Mutants of a minibinder against IrrE N-terminal-like domain-containing protein

Target sequence: MSRYENIMMANDNLCITETCHLPNKLSGVTLDDMIFIKDSLNRMHKLETLAEEIAHLHITYGDIRDQTKLINRKFELKARRYAYEKLITLQGIIDAFHSGACNLYEIALFFEVSKSYVLDAIEHYKMKYGLSTYHNGYVIKFEPLQVFEHKNIE

Starting binder sequence: LPMRAEGYTREEAKELAQDLIDKIKENLPPEMEEFVEELEEMAREADDEEEAQFVFLLSLALLSMQDQGVDPVKAVEYLRSIAERFKEYRRQ

A model of the two together, with the target as the first chain:
Amino acid sequence: MSRYENIMMANDNLCITETCHLPNKLSGVTLDDMIFIKDSLNRMHKLETLAEEIAHLHITYGDIRDQTKLINRKFELKARRYAYEKLITLQGIIDAFHSGACNLYEIALFFEVSKSYVLDAIEHYKMKYGLSTYHNGYVIKFEPLQVFEHKNIE
Amino acid sequence: LPMRAEGYTREEAKELAQDLIDKIKENLPPEMEEFVEELEEMAREADDEEEAQFVFLLSLALLSMQDQGVDPVKAVEYLRSIAERFKEYRRQ
């Protein structure tokens, strides 16, 4: 079962629908507990879009009561960053390397997302953690993306 | 009330809403007639981008429910409840 299908099943409290009626510039929209995804997107973009719409719901229901017109842009950025970390987890990066993924293409295939999505997620992690971080006994470096077992360092 | 359809001006969102409403009217059950008239009025009278976006989203949801074969009475009931929540939100 694909990650897209798994996420839909994990969120069965939401009405997630693919539709042909979204205008050209919208990949997905949300109203209350309803999420609409453009049916013409490829599989990778559907997964990325669904993750972002779910992230938007979490942020909205997470009681963010900051104000006004600037909030909408900040919510979009927060949702995007939340989605990066939900689709491309630090543990997932470790798992991808252990599975033998050794280049951007293979890493993107592991996560079932586009190569550009992987690059954007890595940039997010670099902004958050800098050049490296520690996770579950491993050091993850972000430039270039590498994973090392932490047994001789710090 | 969670909703997300940004990136369109008031006029663009109103036009998108009317396009969807026109599609709903192609196979309009009698049970939806009054609500669809309400949607058209809401689209025409939307004062800002948020109201126009809301009408667009309601119209999309109704069309999607129609495509899925949802009982027209239940679809209208559900969407009226969302419209009431939006009105309450706007009063705050």

Every structure and every effect on binding described here is a computational prediction, not a measurement.

Binder A61, in helix 3, rests against target M34 and F36. Does A61->Q favour predicted binding or disfavour it?

It disfavours it, so the starting design remains the baseline, the best design so far. Glutamine touches the same two residues, while binder I82 loses target L31. A longer, polar side chain probably suits this hydrophobic patch less well than alanine.

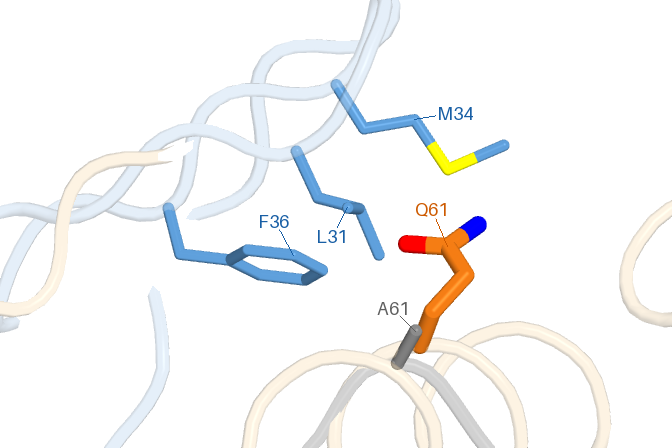
A61->Q beside target L31, M34 and F36, with the old side chain gray, the new one orange and target residues blue. Throughout, dashed lines are the polar contacts of just the one model drawn; the text follows the consensus of the predictions, so the two can differ.

In helix 3, binder L57 contacts target V29 and L31, and binder L60 contacts target H21 and F36. Could you tell me whether the L57->D/L60->R mutant loses or gains predicted affinity?

It loses a great deal, and neither mutation is kept. No reliable bound arrangement emerges, so there are no new contacts to read. Burying two charges against a largely nonpolar surface is the likely cost, though their shares cannot be separated.

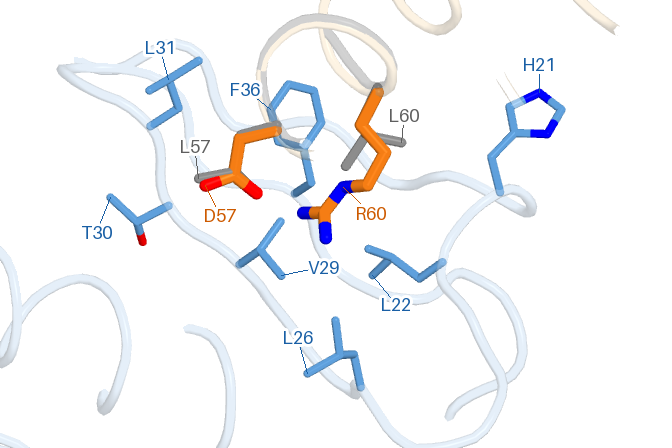
L57->D/L60->R laid onto the earlier pose, with target H21, L22, L26, V29, L31 and F36.

Binder L1 begins the N-terminal loop and lies against target D32. Is the computed effect of L1->M on affinity enhancing, neutral or detrimental?

Neutral, and leucine stays. Methionine only grazes target L31 and T60, suggesting that this chain end gains little from one flexible hydrophobic residue over another.

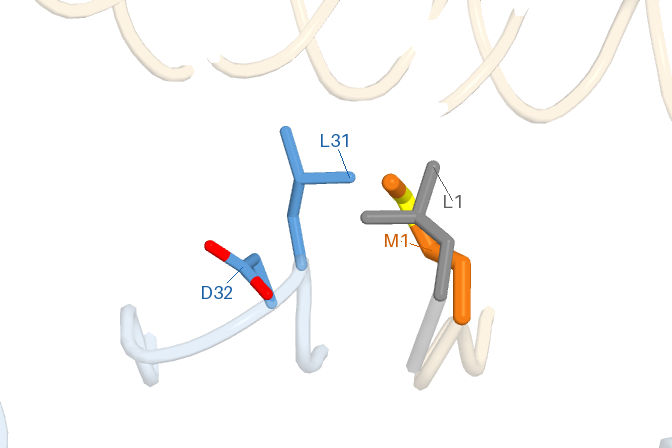
L1->M near target L31 and D32.

Binder Y78, in helix 4, leans on target M34. Could you say whether Y78->K is a favourable change for binding?

Yes, it is predicted to be favourable, and this mutant becomes the baseline. Lysine keeps the contact with target M34 and adds a salt bridge to target D33. Binder L60 and Q68 also gain packing against target L22 and T17 respectively, and binder S64 hydrogen-bonds to target T19. Lysine plausibly fits because its hydrocarbon stem can lie along methionine while its charged tip reaches aspartate.

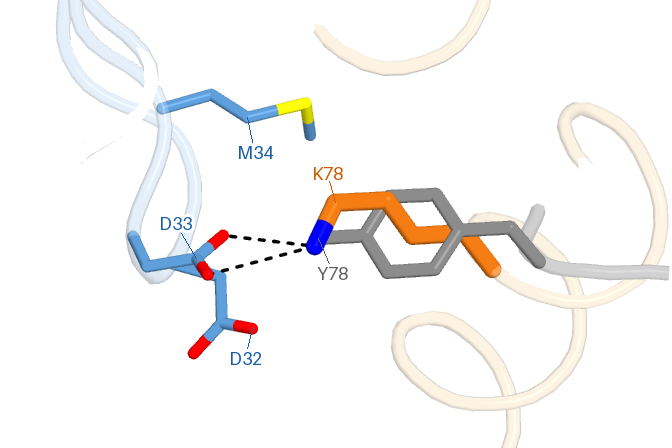
Y78->K with target D32, D33 and M34.

With binder K78 engaging target D33 and M34, what is the impact of K78->F on binding strength?

Predicted strength decreases, so lysine is retained. Phenylalanine still touches target M34, but the salt bridge and the three contacts gained with lysine disappear. Both aromatic residues trail lysine, which points to the value of a positive charge here.

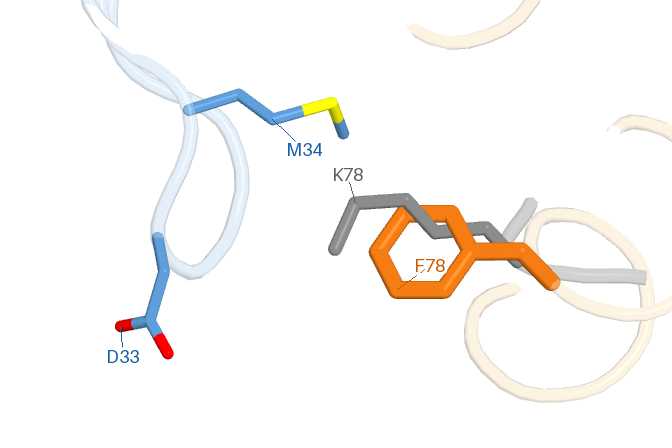
K78->F with target D33 and M34.

Binder loop residues M3 and E6 have no consistent target contact in this baseline. Where does the M3->Q/E6->Y mutant stand in modelled binding?

Ahead of the baseline, which it replaces. Binder Q3 finds no lasting partner, whereas Y6 settles against target L26 and V29 and hydrogen-bonds to the backbone of target T30. Binder R4 adds a hydrogen bond to target H56. The contacts suggest a role for tyrosine, but this pair alone cannot assign the credit.

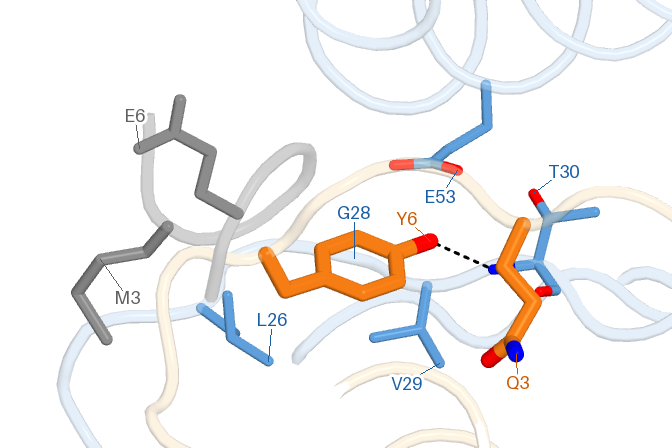
M3->Q/E6->Y with target L26, G28, V29, T30 and E53, the old binder laid onto the new pose.

Binder L60 now touches target H21 and L22, while binder K78 holds target D33 and M34. Does L60->P/K78->G favour binding or disfavour it?

It disfavours it in the prediction, and both mutations are dropped. Proline keeps only target L22, and glycine has no stable contact. The binder shifts, gaining contacts with target I71 and L31 but losing the salt bridge from its R4 to target E52. Lost side-chain interactions and the tendency of proline and glycine to destabilise helices could both contribute.

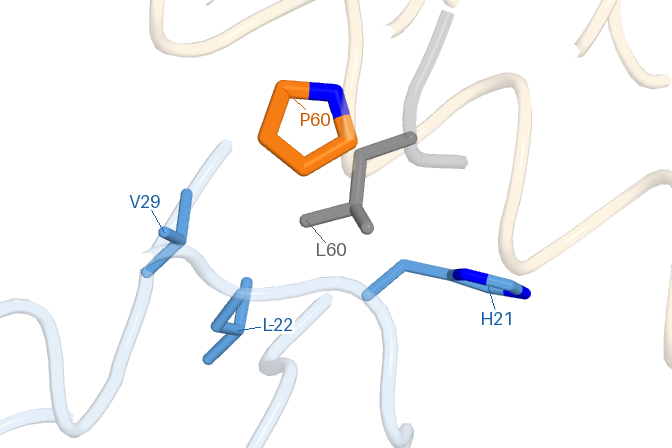
L60->P with target H21, L22 and V29.

Binder S64, in helix 3, hydrogen-bonds to target T19 and touches target F36. Does the S64->V mutant lose or gain affinity relative to the baseline?

Neither gain nor loss is predicted, so serine stays. Valine sits against target T17, T19 and F36. Binder A61 gains target M34, while binder Q68 loses its packing with target T17. Extra nonpolar contact seems to offset the missing hydrogen bond.

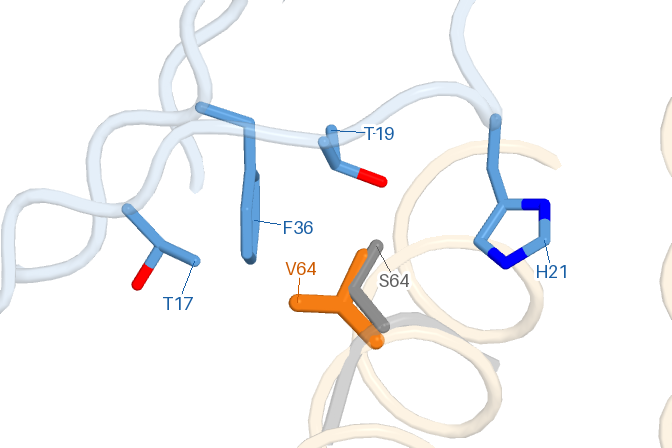
S64->V among target T17, T19, H21 and F36.

In helix 3, binder F54 meets target L31, and binder L60 meets target H21 and L22. How would you classify the effect of F54->L/L60->A on predicted affinity?

Neutral, and the baseline is unchanged. Binder L54 has no steady partner and A60 merely brushes target H21 and L22. Binder R4 loses its salt bridge to target E52, and binder Y6 loses target V29 and T30. New contacts may compensate: binder Y8 hydrogen-bonds to the backbone of target K25, and binder M65 reaches target M34 and F36. Still, the contacts do not fully explain the tie.

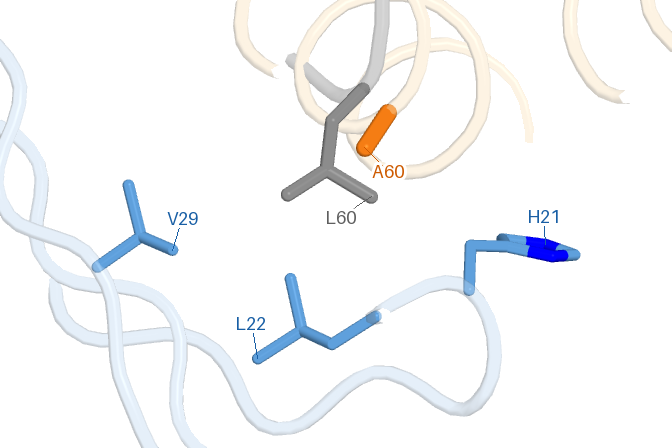
L60->A with target H21, L22 and V29.

Binder Q3 sits in the loop without a regular target partner. May I ask whether Q3->M, restoring the starting residue, is favourable for binding?

Yes, it is computed to be favourable and is carried forward. Methionine nestles against target L70 and I71, and its backbone hydrogen-bonds to that of L70. Binder E50 also engages those two residues and binder A5 meets target E76, although binder R4 loses its hydrogen bond to target H56. A hydrophobic side chain probably helps secure the two loops together. The result also implies that E6->Y supplied the earlier paired gain.

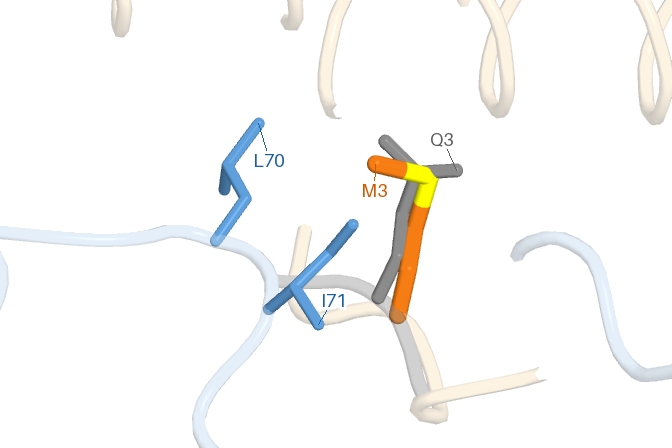
Q3->M with target L70 and I71.

Binder G7, in the same loop, hydrogen-bonds through its backbone to target K25. What does G7->M do to binding strength?

Modelled strength decreases, and glycine stays. Methionine lies against target K25 in place of that bond, and the binder shifts, separating its P2 from target T60 and its M3 from target L70. The loop may need glycine's small size or backbone freedom.

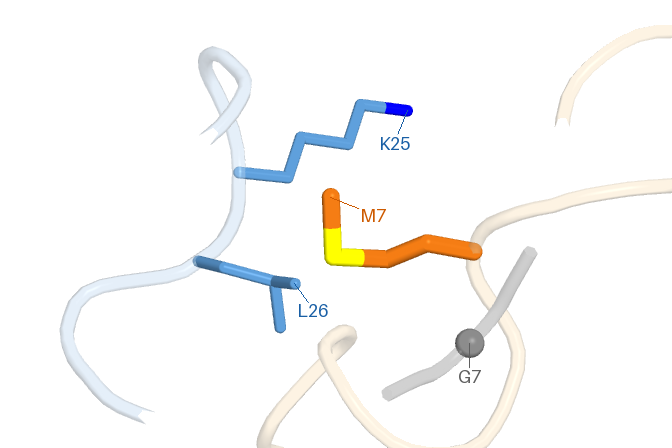
G7->M with target K25 and L26.

Binder Y6 contacts target L26 and V29 and hydrogen-bonds to the backbone of target T30. Would you tell me where the Y6->V mutant stands in predicted binding?

Behind the baseline, so it is set aside. Valine reaches only target L26. Binder P2 gains contacts with target D32 and L57, but binder M3 loses its backbone bond to target L70 and its contact with target I71. Valine is probably too short to fill tyrosine's place, and its side chain cannot hydrogen-bond.

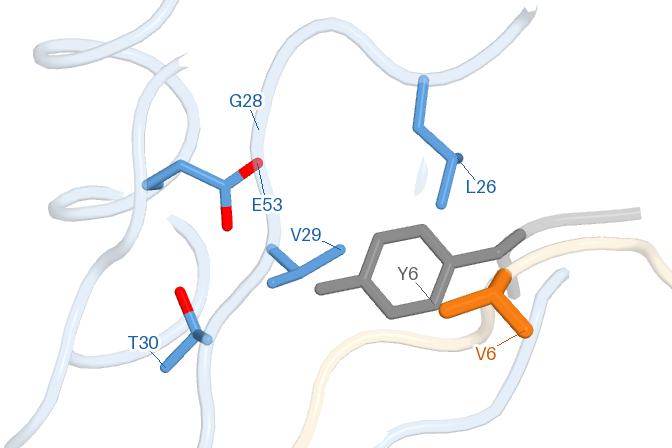
Y6->V with target L26, G28, V29, T30 and E53.

Binder L58, in helix 3, skims target L31, and binder I82, in helix 4, touches target L31 and D32. Does L58->F/I82->W favour predicted binding or disfavour it?

It strongly disfavours it, and neither mutation is adopted. Both rings contact target L31, and tryptophan also touches target M34 and D32, hydrogen-bonding to the latter. Yet binder M3 loses its backbone bond to target L70, and binder R4 its packing with target E52. The combined bulk may strain the fit, though the contacts hardly explain so large a drop.

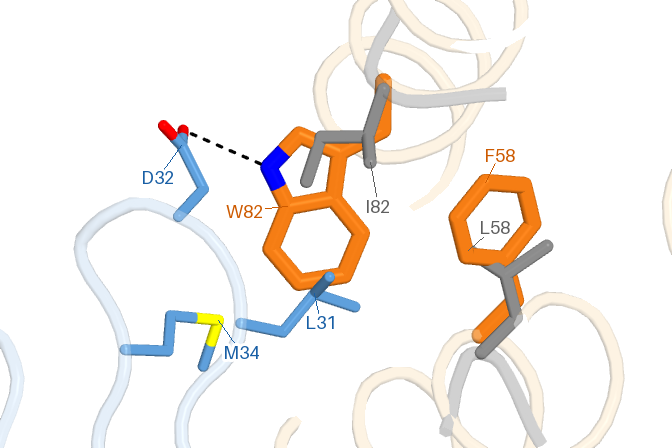
L58->F/I82->W with target L31, D32 and M34.

Y6->F removes only the hydroxyl from the binder residue that engages target L26, V29 and T30. Is its expected effect on affinity enhancing, neutral or detrimental?

Detrimental, so tyrosine remains. Phenylalanine keeps only target L26. The pose moves, and binder M3 leaves target L70 and I71, while helix 3 gains contacts with target M34 and F36. Together with valine, this suggests that the hydroxyl helps position the loop, although F54->L/L60->A loses the same hydrogen bond without a net penalty.

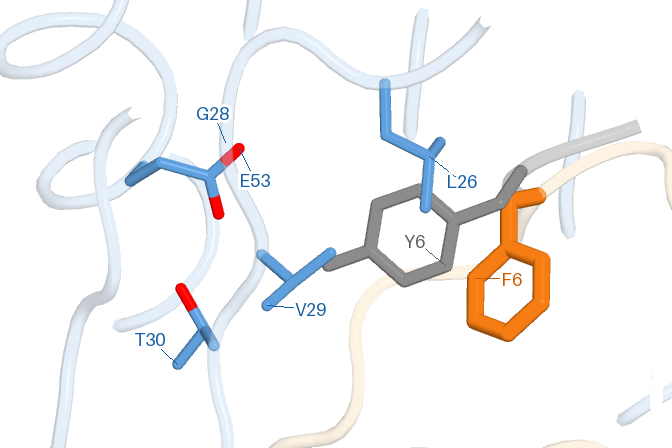
Y6->F with target L26, G28, V29, T30 and E53.

Binder F56, in helix 3, covers target P23 and L26. Could you say whether F56->M is a favourable change for binding?

No, it is predicted to be unfavourable and is not kept. Methionine scarcely reaches target P23, and binder M3 and R4 lose some contacts with target L70, I71 and E52. A broad, rigid ring likely spans this patch better than a flexible chain.

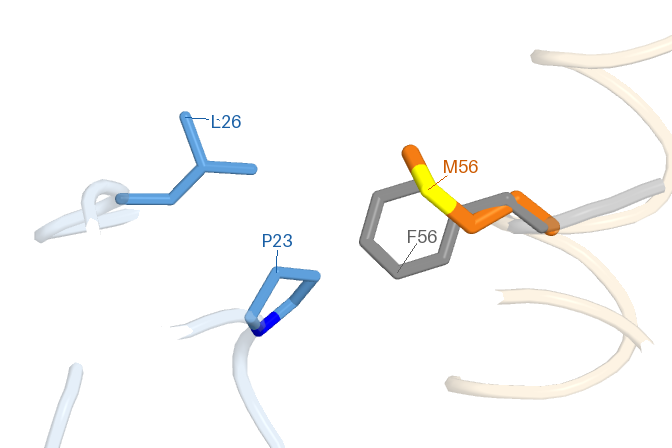
F56->M with target P23 and L26.

Which design ranks highest overall?

It is the baseline reached with Q3->M, which differs from the start by E6->Y/Y78->K and is predicted to bind far better.

Its sequence: LPMRAYGYTREEAKELAQDLIDKIKENLPPEMEEFVEELEEMAREADDEEEAQFVFLLSLALLSMQDQGVDPVKAVEKLRSIAERFKEYRRQ

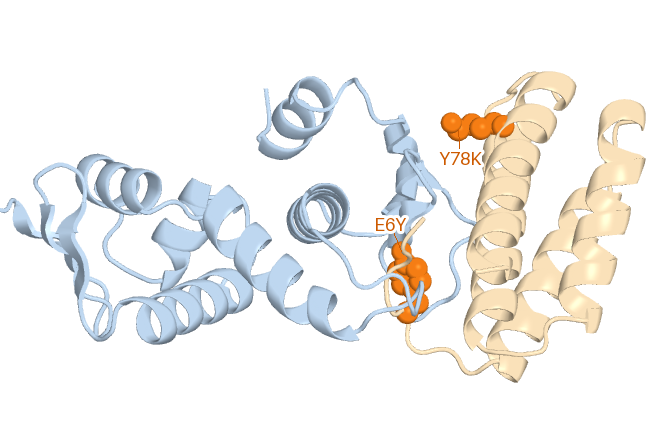
The final complex, with the target pale blue, the binder pale orange and the side chains changed by E6->Y/Y78->K as orange spheres.

What does this target want from a binder?

In the binder's N-terminal loop, the predictions favour methionine at 3 against target L70 and I71, glycine at 7, and tyrosine at 6, offering a ring to target L26 and V29 and a hydroxyl to the backbone of target T30. Binder R4, never varied, pairs with target E52, E53 and E76.

Along the binder's helices, they favour an aromatic ring at 56, a small residue at 61, probably a hydrophobic one at 57, and lysine at 78 beside target D33. Methionine at 1, valine at 64 and the F54->L/L60->A pair are tolerated. They weigh against paired charges at 57 and 60, proline at 60 with glycine at 78, and paired bulky rings at 58 and 82, even though those rings add local contacts.